# Swapping side chains on a nanobody against an XRE-family regulator

The surface this nanobody covers is a patch of helices and adjoining loops, where leucines and tyrosines lie among polar and charged side chains. It belongs to a Rhizomicrobium transcriptional regulator with an XRE-family helix-turn-helix domain.

Target sequence, possibly one domain of the protein: MSPKTANAIDTYVAGRLRSYRRQLGLSQADVAKKIGITFQQIQKYEAGINRVGAGRLFQIASLYAIPVQDFFPNGPVADDAAKRSAQTNEVAAFASSIDGLRLCEAFLGIKEAKQRRVILSLIEEIQQQGQRELVSDTV

Starting nanobody: DVQLVESGGGVVQPGGSLRLSCVASGYTVSRSVSGWYRQAPGKEREKVAHIFPNGWTNYADSAKGRFTISRDESKNTVYLQMNSLRPEDTAAYYCRAFSRQYSRLYWGQGTLVTVSS

The two are predicted to dock like this:
Amino acid sequence: MSPKTANAIDTYVAGRLRSYRRQLGLSQADVAKKIGITFQQIQKYEAGINRVGAGRLFQIASLYAIPVQDFFPNGPVADDAAKRSAQTNEVAAFASSIDGLRLCEAFLGIKEAKQRRVILSLIEEIQQQGQRELVSDTV
Amino acid sequence: DVQLVESGGGVVQPGGSLRLSCVASGYTVSRSVSGWYRQAPGKEREKVAHIFPNGWTNYADSAKGRFTISRDESKNTVYLQMNSLRPEDTAAYYCRAFSRQYSRLYWGQGTLVTVSS
């Protein structure tokens, strides 16, 4: 992992911290007072001068009612794979079947009927497309 | 869909009180950041109050000591109790929510508050 990639993610997190705080109508002093640090520390986090530790980021994300993952980019394929692996407690229970685990985990994580329907349609479309392109019956 | 429906606005004398209600659907008020904003004619929309999932409330200086934001989980409703109202509180009041589920801001249609004799 190159130093430039690590710095780019730190800069992105800093920008998301500022953006979400502003969207919530909070001053740097408001946040600092609530979490027990100085407003200068918040200012330095948002400017990317000081890295935000994982515990501090969790504290701020919890305050803003925003999932920690929303402070990170939806990055390259490797980042997408890392997001999937973060759901590991259900994965461990299903470790004997990788495909089955992924399917089960996806369904367990989706509580909204609308979101389930969208995901199901996508899965069915990909499955149908794969069958037409590489149909085993007609190869 | 997320929907926010405000009610409780009206005309009131200076020194009076009003209670605004914002009924939410499509998200849970106790798990989202909810708030009240207001816009007077010819002015920018400004924060009045927010309530956070952990119960933290944050008020604009103009509202501190006079206004109280609260919520009722059973009715999925956010309230703004406005006491000691002044003519400068005259504005359209908007309910606002940040939905964690959709990572988006939502606004209601507004309810008008007029403070005059």

Every structure and binding verdict here comes from computation, and none from experiment. Numbering runs sequentially along each chain, without an antibody scheme. At each step a script swaps residues in the running best, initially the starting nanobody, whose position on the target is uncertain.

Step 1. F98D replaces a phenylalanine in the binder's CDR3 loop, which has no reliable contacts yet. Once it is made, the binder is predicted to grip more loosely than the running best. The pose stays unresolved, so any cost of trading a ring for a charge cannot be traced to a contact.

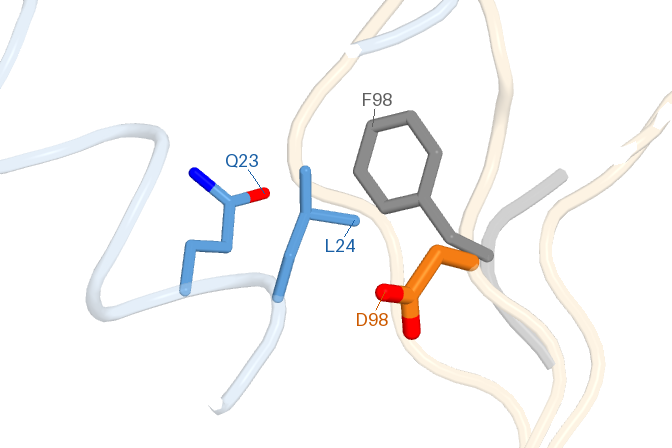
F98D near target Gln23 and Leu24, with the old binder overlaid on the new pose, the old side chain gray, the new one orange and target residues blue. Only one of the repeated predictions is pictured each time, with dashes for its possible hydrogen bonds; the text counts only contacts that most of the models share.

Step 2. N58D+S103Y changes a CDR2 asparagine and a CDR3 serine, neither with known partners. Given these swaps, the binder is predicted to bind worse. There is still no dependable pose, and the added charge and added bulk cannot be judged separately.

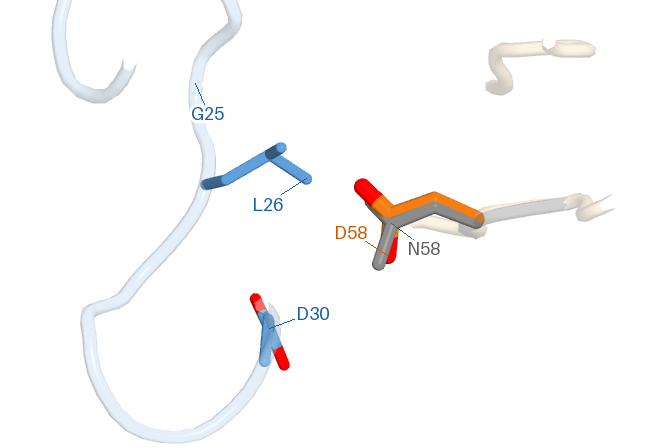
N58D near target Gly25, Leu26 and Asp30, with the old binder overlaid on the new pose.

Step 3. W56Y puts a smaller aromatic in place of a CDR2 tryptophan whose contacts are unknown. The swap is predicted to be roughly binding-neutral. Tyr56 finds no lasting partner, and the starting design stays.

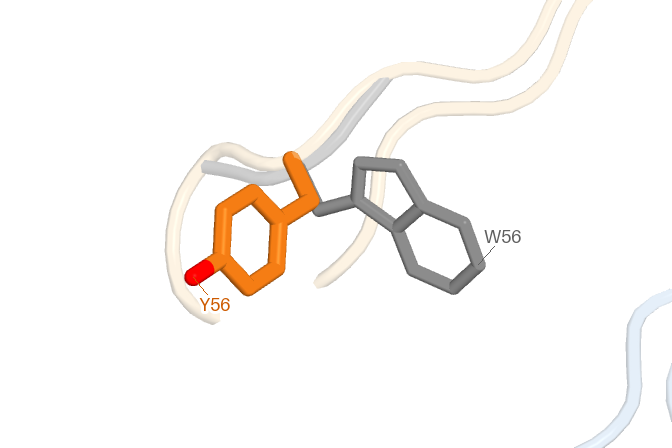
W56Y, with the old binder overlaid on the new pose and no target residue close enough to draw.

Step 4. R96F replaces an arginine at the base of CDR3, also without established contacts. The variant is expected to bind less strongly than the running best. Its placement remains uncertain, leaving the drop unexplained.

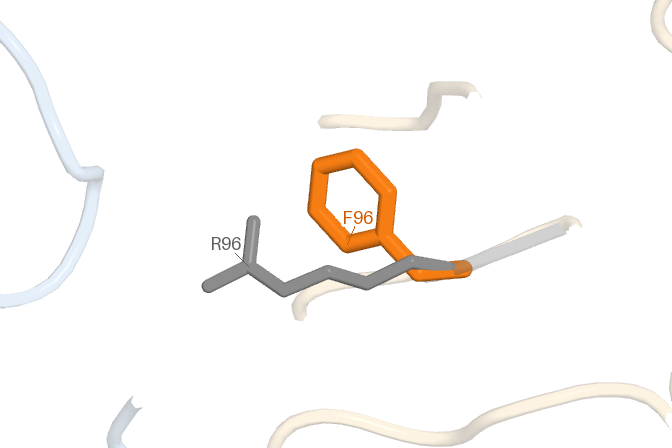
R96F, with the old binder overlaid on the new pose and no target residue within drawing range.

Step 5. F98Y+L105F alters two hydrophobic CDR3 residues in the still unplaced binder. With both made, it is predicted to grip far more tightly, and this becomes the running best. Tyr98 packs against target Tyr20 and Ile66 and hydrogen-bonds to Tyr20 and Asp70. Phe105 rests on target Tyr20, Gln23 and Leu24. The rings probably cover a shared hydrophobic patch while the hydroxyl meets its polar edge, though this step cannot divide the credit.

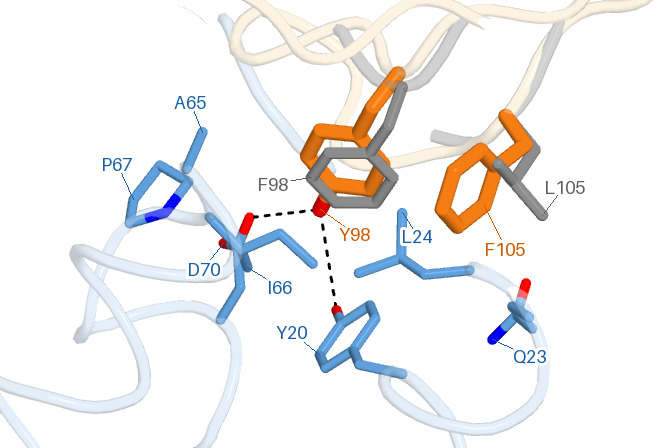
F98Y+L105F with target Tyr20, Gln23, Leu24, Ile66 and Asp70, the old binder overlaid on the new pose.

Step 6. Q101D+Y102R puts charges at two CDR3 positions that only graze target Ala86 and Gln87. With these swaps, the binder is expected to bind no differently. The pose shifts and neither new residue holds a contact, suggesting that this part of the loop lies outside the main interface.

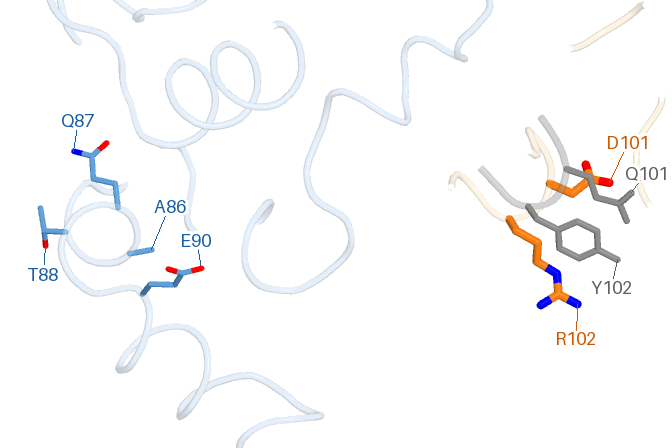
Q101D+Y102R beside target Ala86, Gln87, Thr88 and Glu90.

Step 7. Q101Y gives a ring to the binder position where glutamine brushes target Ala86 and Gln87. In the prediction, this is about neutral for binding. The pose moves, but Tyr101 apparently finds no surface to settle on.

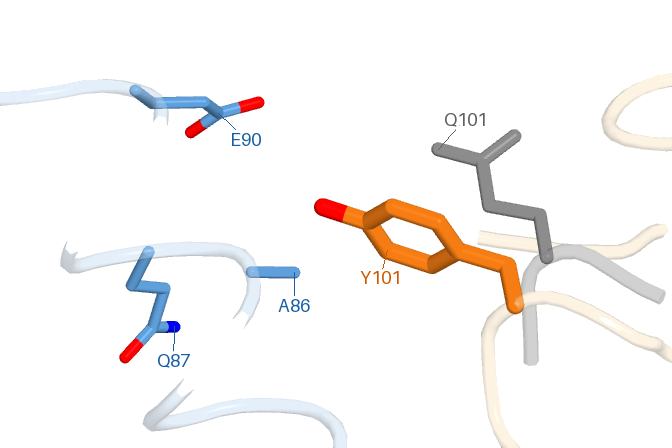
Q101Y beside target Ala86, Gln87 and Glu90.

Step 8. Y102F removes the hydroxyl from binder Tyr102, which skims the same target pair. The variant is computed to bind about as strongly as the running best. Phe102 has no stable contact, so the hydroxyl seems dispensable.

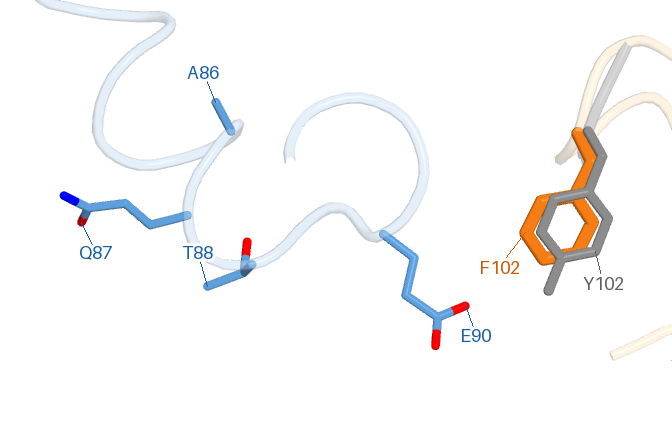
Y102F beside target Ala86, Gln87, Thr88 and Glu90.

Step 9. F52R replaces the CDR2 ring that lies against target Leu24, Leu26 and Tyr64. After this swap, the modelled grip is looser than that of the running best. The binder takes a different pose, with Arg52 just reaching target Ser62. A charged side chain is probably a poor cover for that hydrophobic cluster.

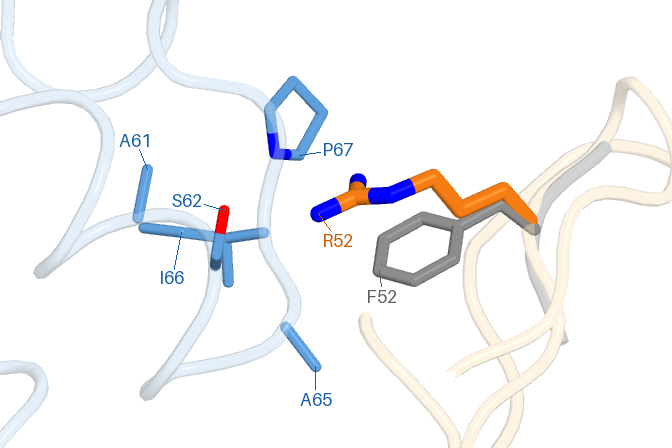
F52R near target Ala61, Ser62, Ala65, Ile66 and Pro67, with the old binder overlaid on the new pose.

Step 10. Y98A removes the binder ring that packs on target Tyr20 and Ile66 and hydrogen-bonds to Tyr20 and Asp70. Given this swap, the binder is expected to bind worse. Ala98 holds no contact and the pose shifts. Binder Tyr37 and Arg100 lose their hydrogen bonds to the target backbone, and Phe52 leaves target Tyr64. Binder Gln101 now meets target Asp70, and Tyr102 reaches Leu24 and the Tyr64 backbone, evidently without compensating. Tyr98 appears to anchor the wider interface.

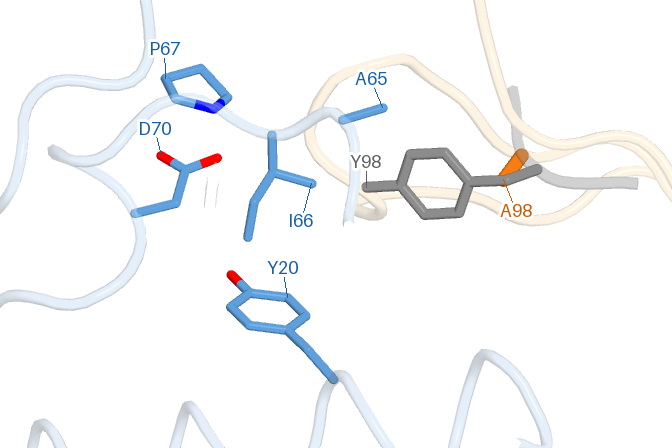
Y98A with target Tyr20, Ala65, Ile66, Pro67 and Asp70.

Step 11. Y102L puts a branched side chain where the binder's tyrosine lightly touches target Ala86 and Gln87. The predicted effect on binding is neutral. The pose shifts and Leu102 gains no steady partner, so an aromatic seems unnecessary here.

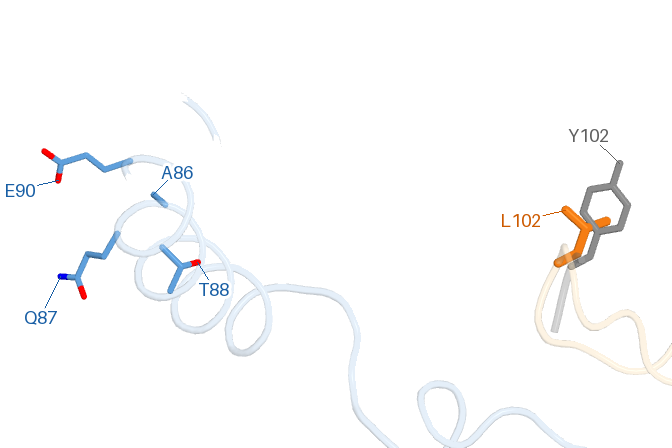
Y102L beside target Ala86, Gln87, Thr88 and Glu90.

Step 12. R100V+Y102Q pairs another swap of the peripheral Tyr102 with one at binder Arg100, which hydrogen-bonds to the target's Ala65 backbone and leans on Pro67. Predicted binding is about as strong as for the running best. In a shifted pose, Val100 keeps the Pro67 packing without the hydrogen bond, and Gln102 has no lasting contact. That bond looks expendable, at least in this combination.

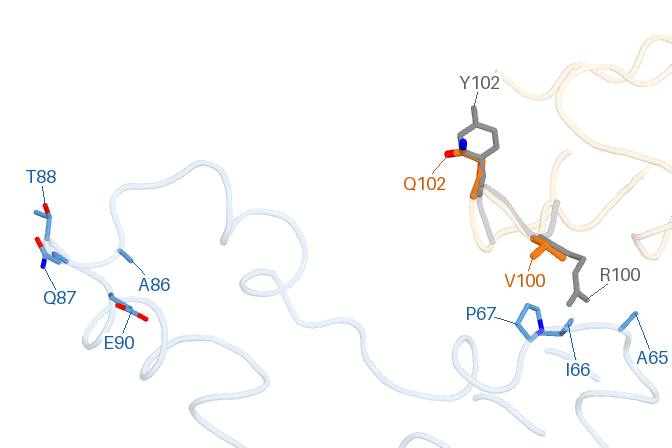
R100V+Y102Q with target Ala65, Ile66, Pro67, Ala86 and Gln87.

Step 13. Y102M trades the binder tyrosine at the fringe of target Ala86 and Gln87 for a flexible chain. Once it is made, the expected grip is about as tight as before. Met102 also stays unengaged, and the step 5 design remains the running best.

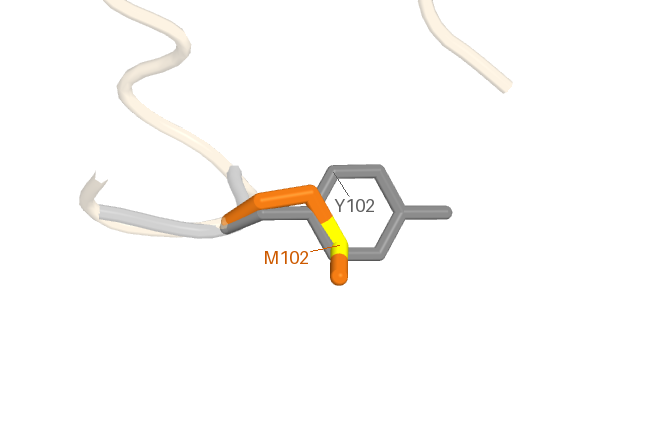
Y102M, with the old binder overlaid on the new pose and no target residue near enough to show.

Step 14. P53Q replaces the CDR2 proline that sits against target Ala65. With glutamine there, the binder is predicted to bind worse. The pose shifts and Gln53 only grazes Ala65. Proline may supply both a compact nonpolar contact and a restraint on the loop that holds Phe52.

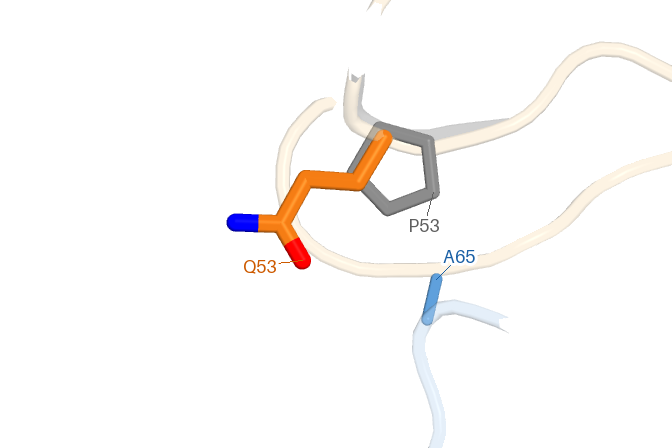
P53Q beside target Ala65, with the old binder overlaid on the new pose.

Step 15. R96Q shortens and neutralizes the binder arginine that packs on target Gln23 and hydrogen-bonds to its backbone. The swap is predicted to help binding and is carried forward. Gln96 keeps the hydrogen bond without the packing, and in the shifted pose framework Tyr37 gains a bond to the target's Gly25 backbone. A smaller polar residue may let the binder seat better. Phenylalanine in step 4 offered no side-chain hydrogen bonding, though it was tried in a binder without a settled pose.

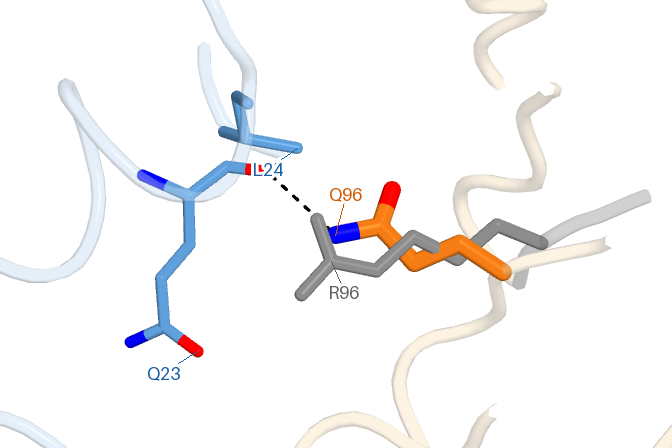
R96Q beside target Gln23 and Leu24.

Step 16. V33A trims a CDR1 valine that presses on target Leu24. The variant is predicted to bind more strongly and becomes the running best. Ala33 only brushes target Leu24, Tyr64 and Ala65, but binder Phe52 gains packing on Leu26 and binder Asn58 a hydrogen bond to Asp30. Removing bulk plausibly lets CDR2 settle closer.

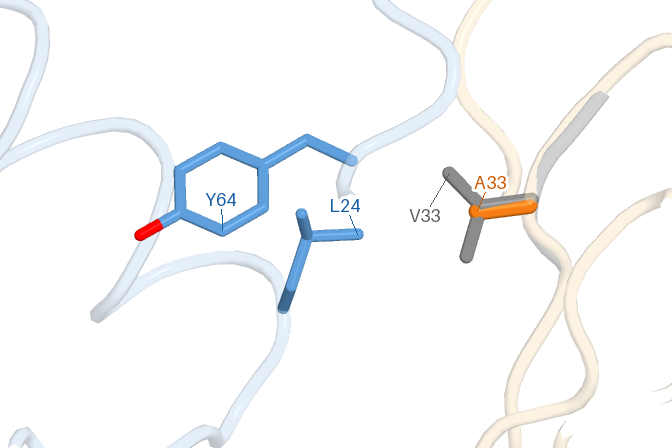
V33A beside target Leu24 and Tyr64.

Step 17. R31T shortens a CDR1 arginine that makes only glancing contact with target Ala65. The modelled grip stays about as tight as that of the running best. Thr31 touches Ala65 just as lightly, and the swap is not kept.

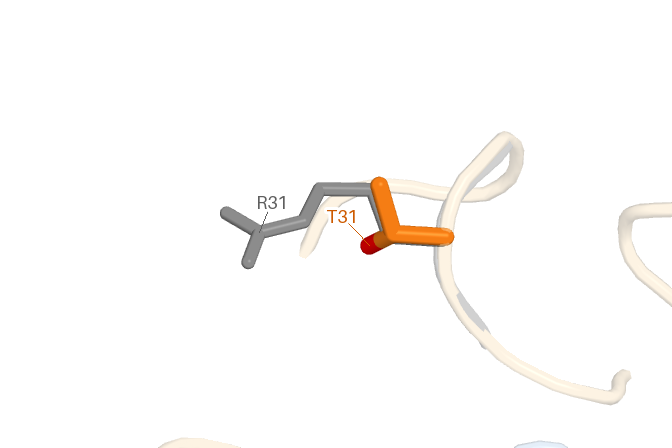
R31T, with the old binder overlaid on the new pose and no target residue close enough to draw.

The best design overall is the one from step 16, carrying V33A+R96Q+F98Y+L105F. It is predicted to bind far better than the start, with moderate confidence in the interface.

Final nanobody: DVQLVESGGGVVQPGGSLRLSCVASGYTVSRSASGWYRQAPGKEREKVAHIFPNGWTNYADSAKGRFTISRDESKNTVYLQMNSLRPEDTAAYYCQAYSRQYSRFYWGQGTLVTVSS

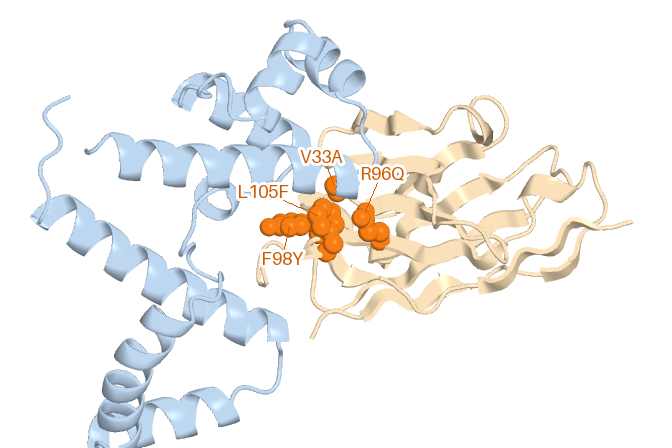
The final complex, with the target pale blue, the binder pale orange and side chains that differ from the start as orange spheres.

For this target, the predictions favor aromatic cover on the hydrophobic patch. Binder Tyr98 lies on target Tyr20 and Ile66 and bonds to Asp70, Phe105 covers Tyr20 and Leu24, and Phe52 covers Leu24, Leu26 and Tyr64. Binder Trp56 adds packing on target Leu26, Lys34 and Leu63, though its importance in this pose is untested.

Around those rings, the predictions favor polar partners for the target's exposed backbone from Gln23 to Gly25, supplied by binder Gln96, Tyr37, Lys47 and His50. Binder Asn58 and Ser103 hydrogen-bond to target Asp30 and Asp70, respectively. Modest size seems to help nearby, with alanine at binder position 33, glutamine at 96 and proline at 53.

The modelled results argue against stripping the ring from position 98, putting arginine at 52 or replacing Pro53 with glutamine. Binder positions 31, 101 and 102 tolerate every swap tried and offer no clear predicted gain.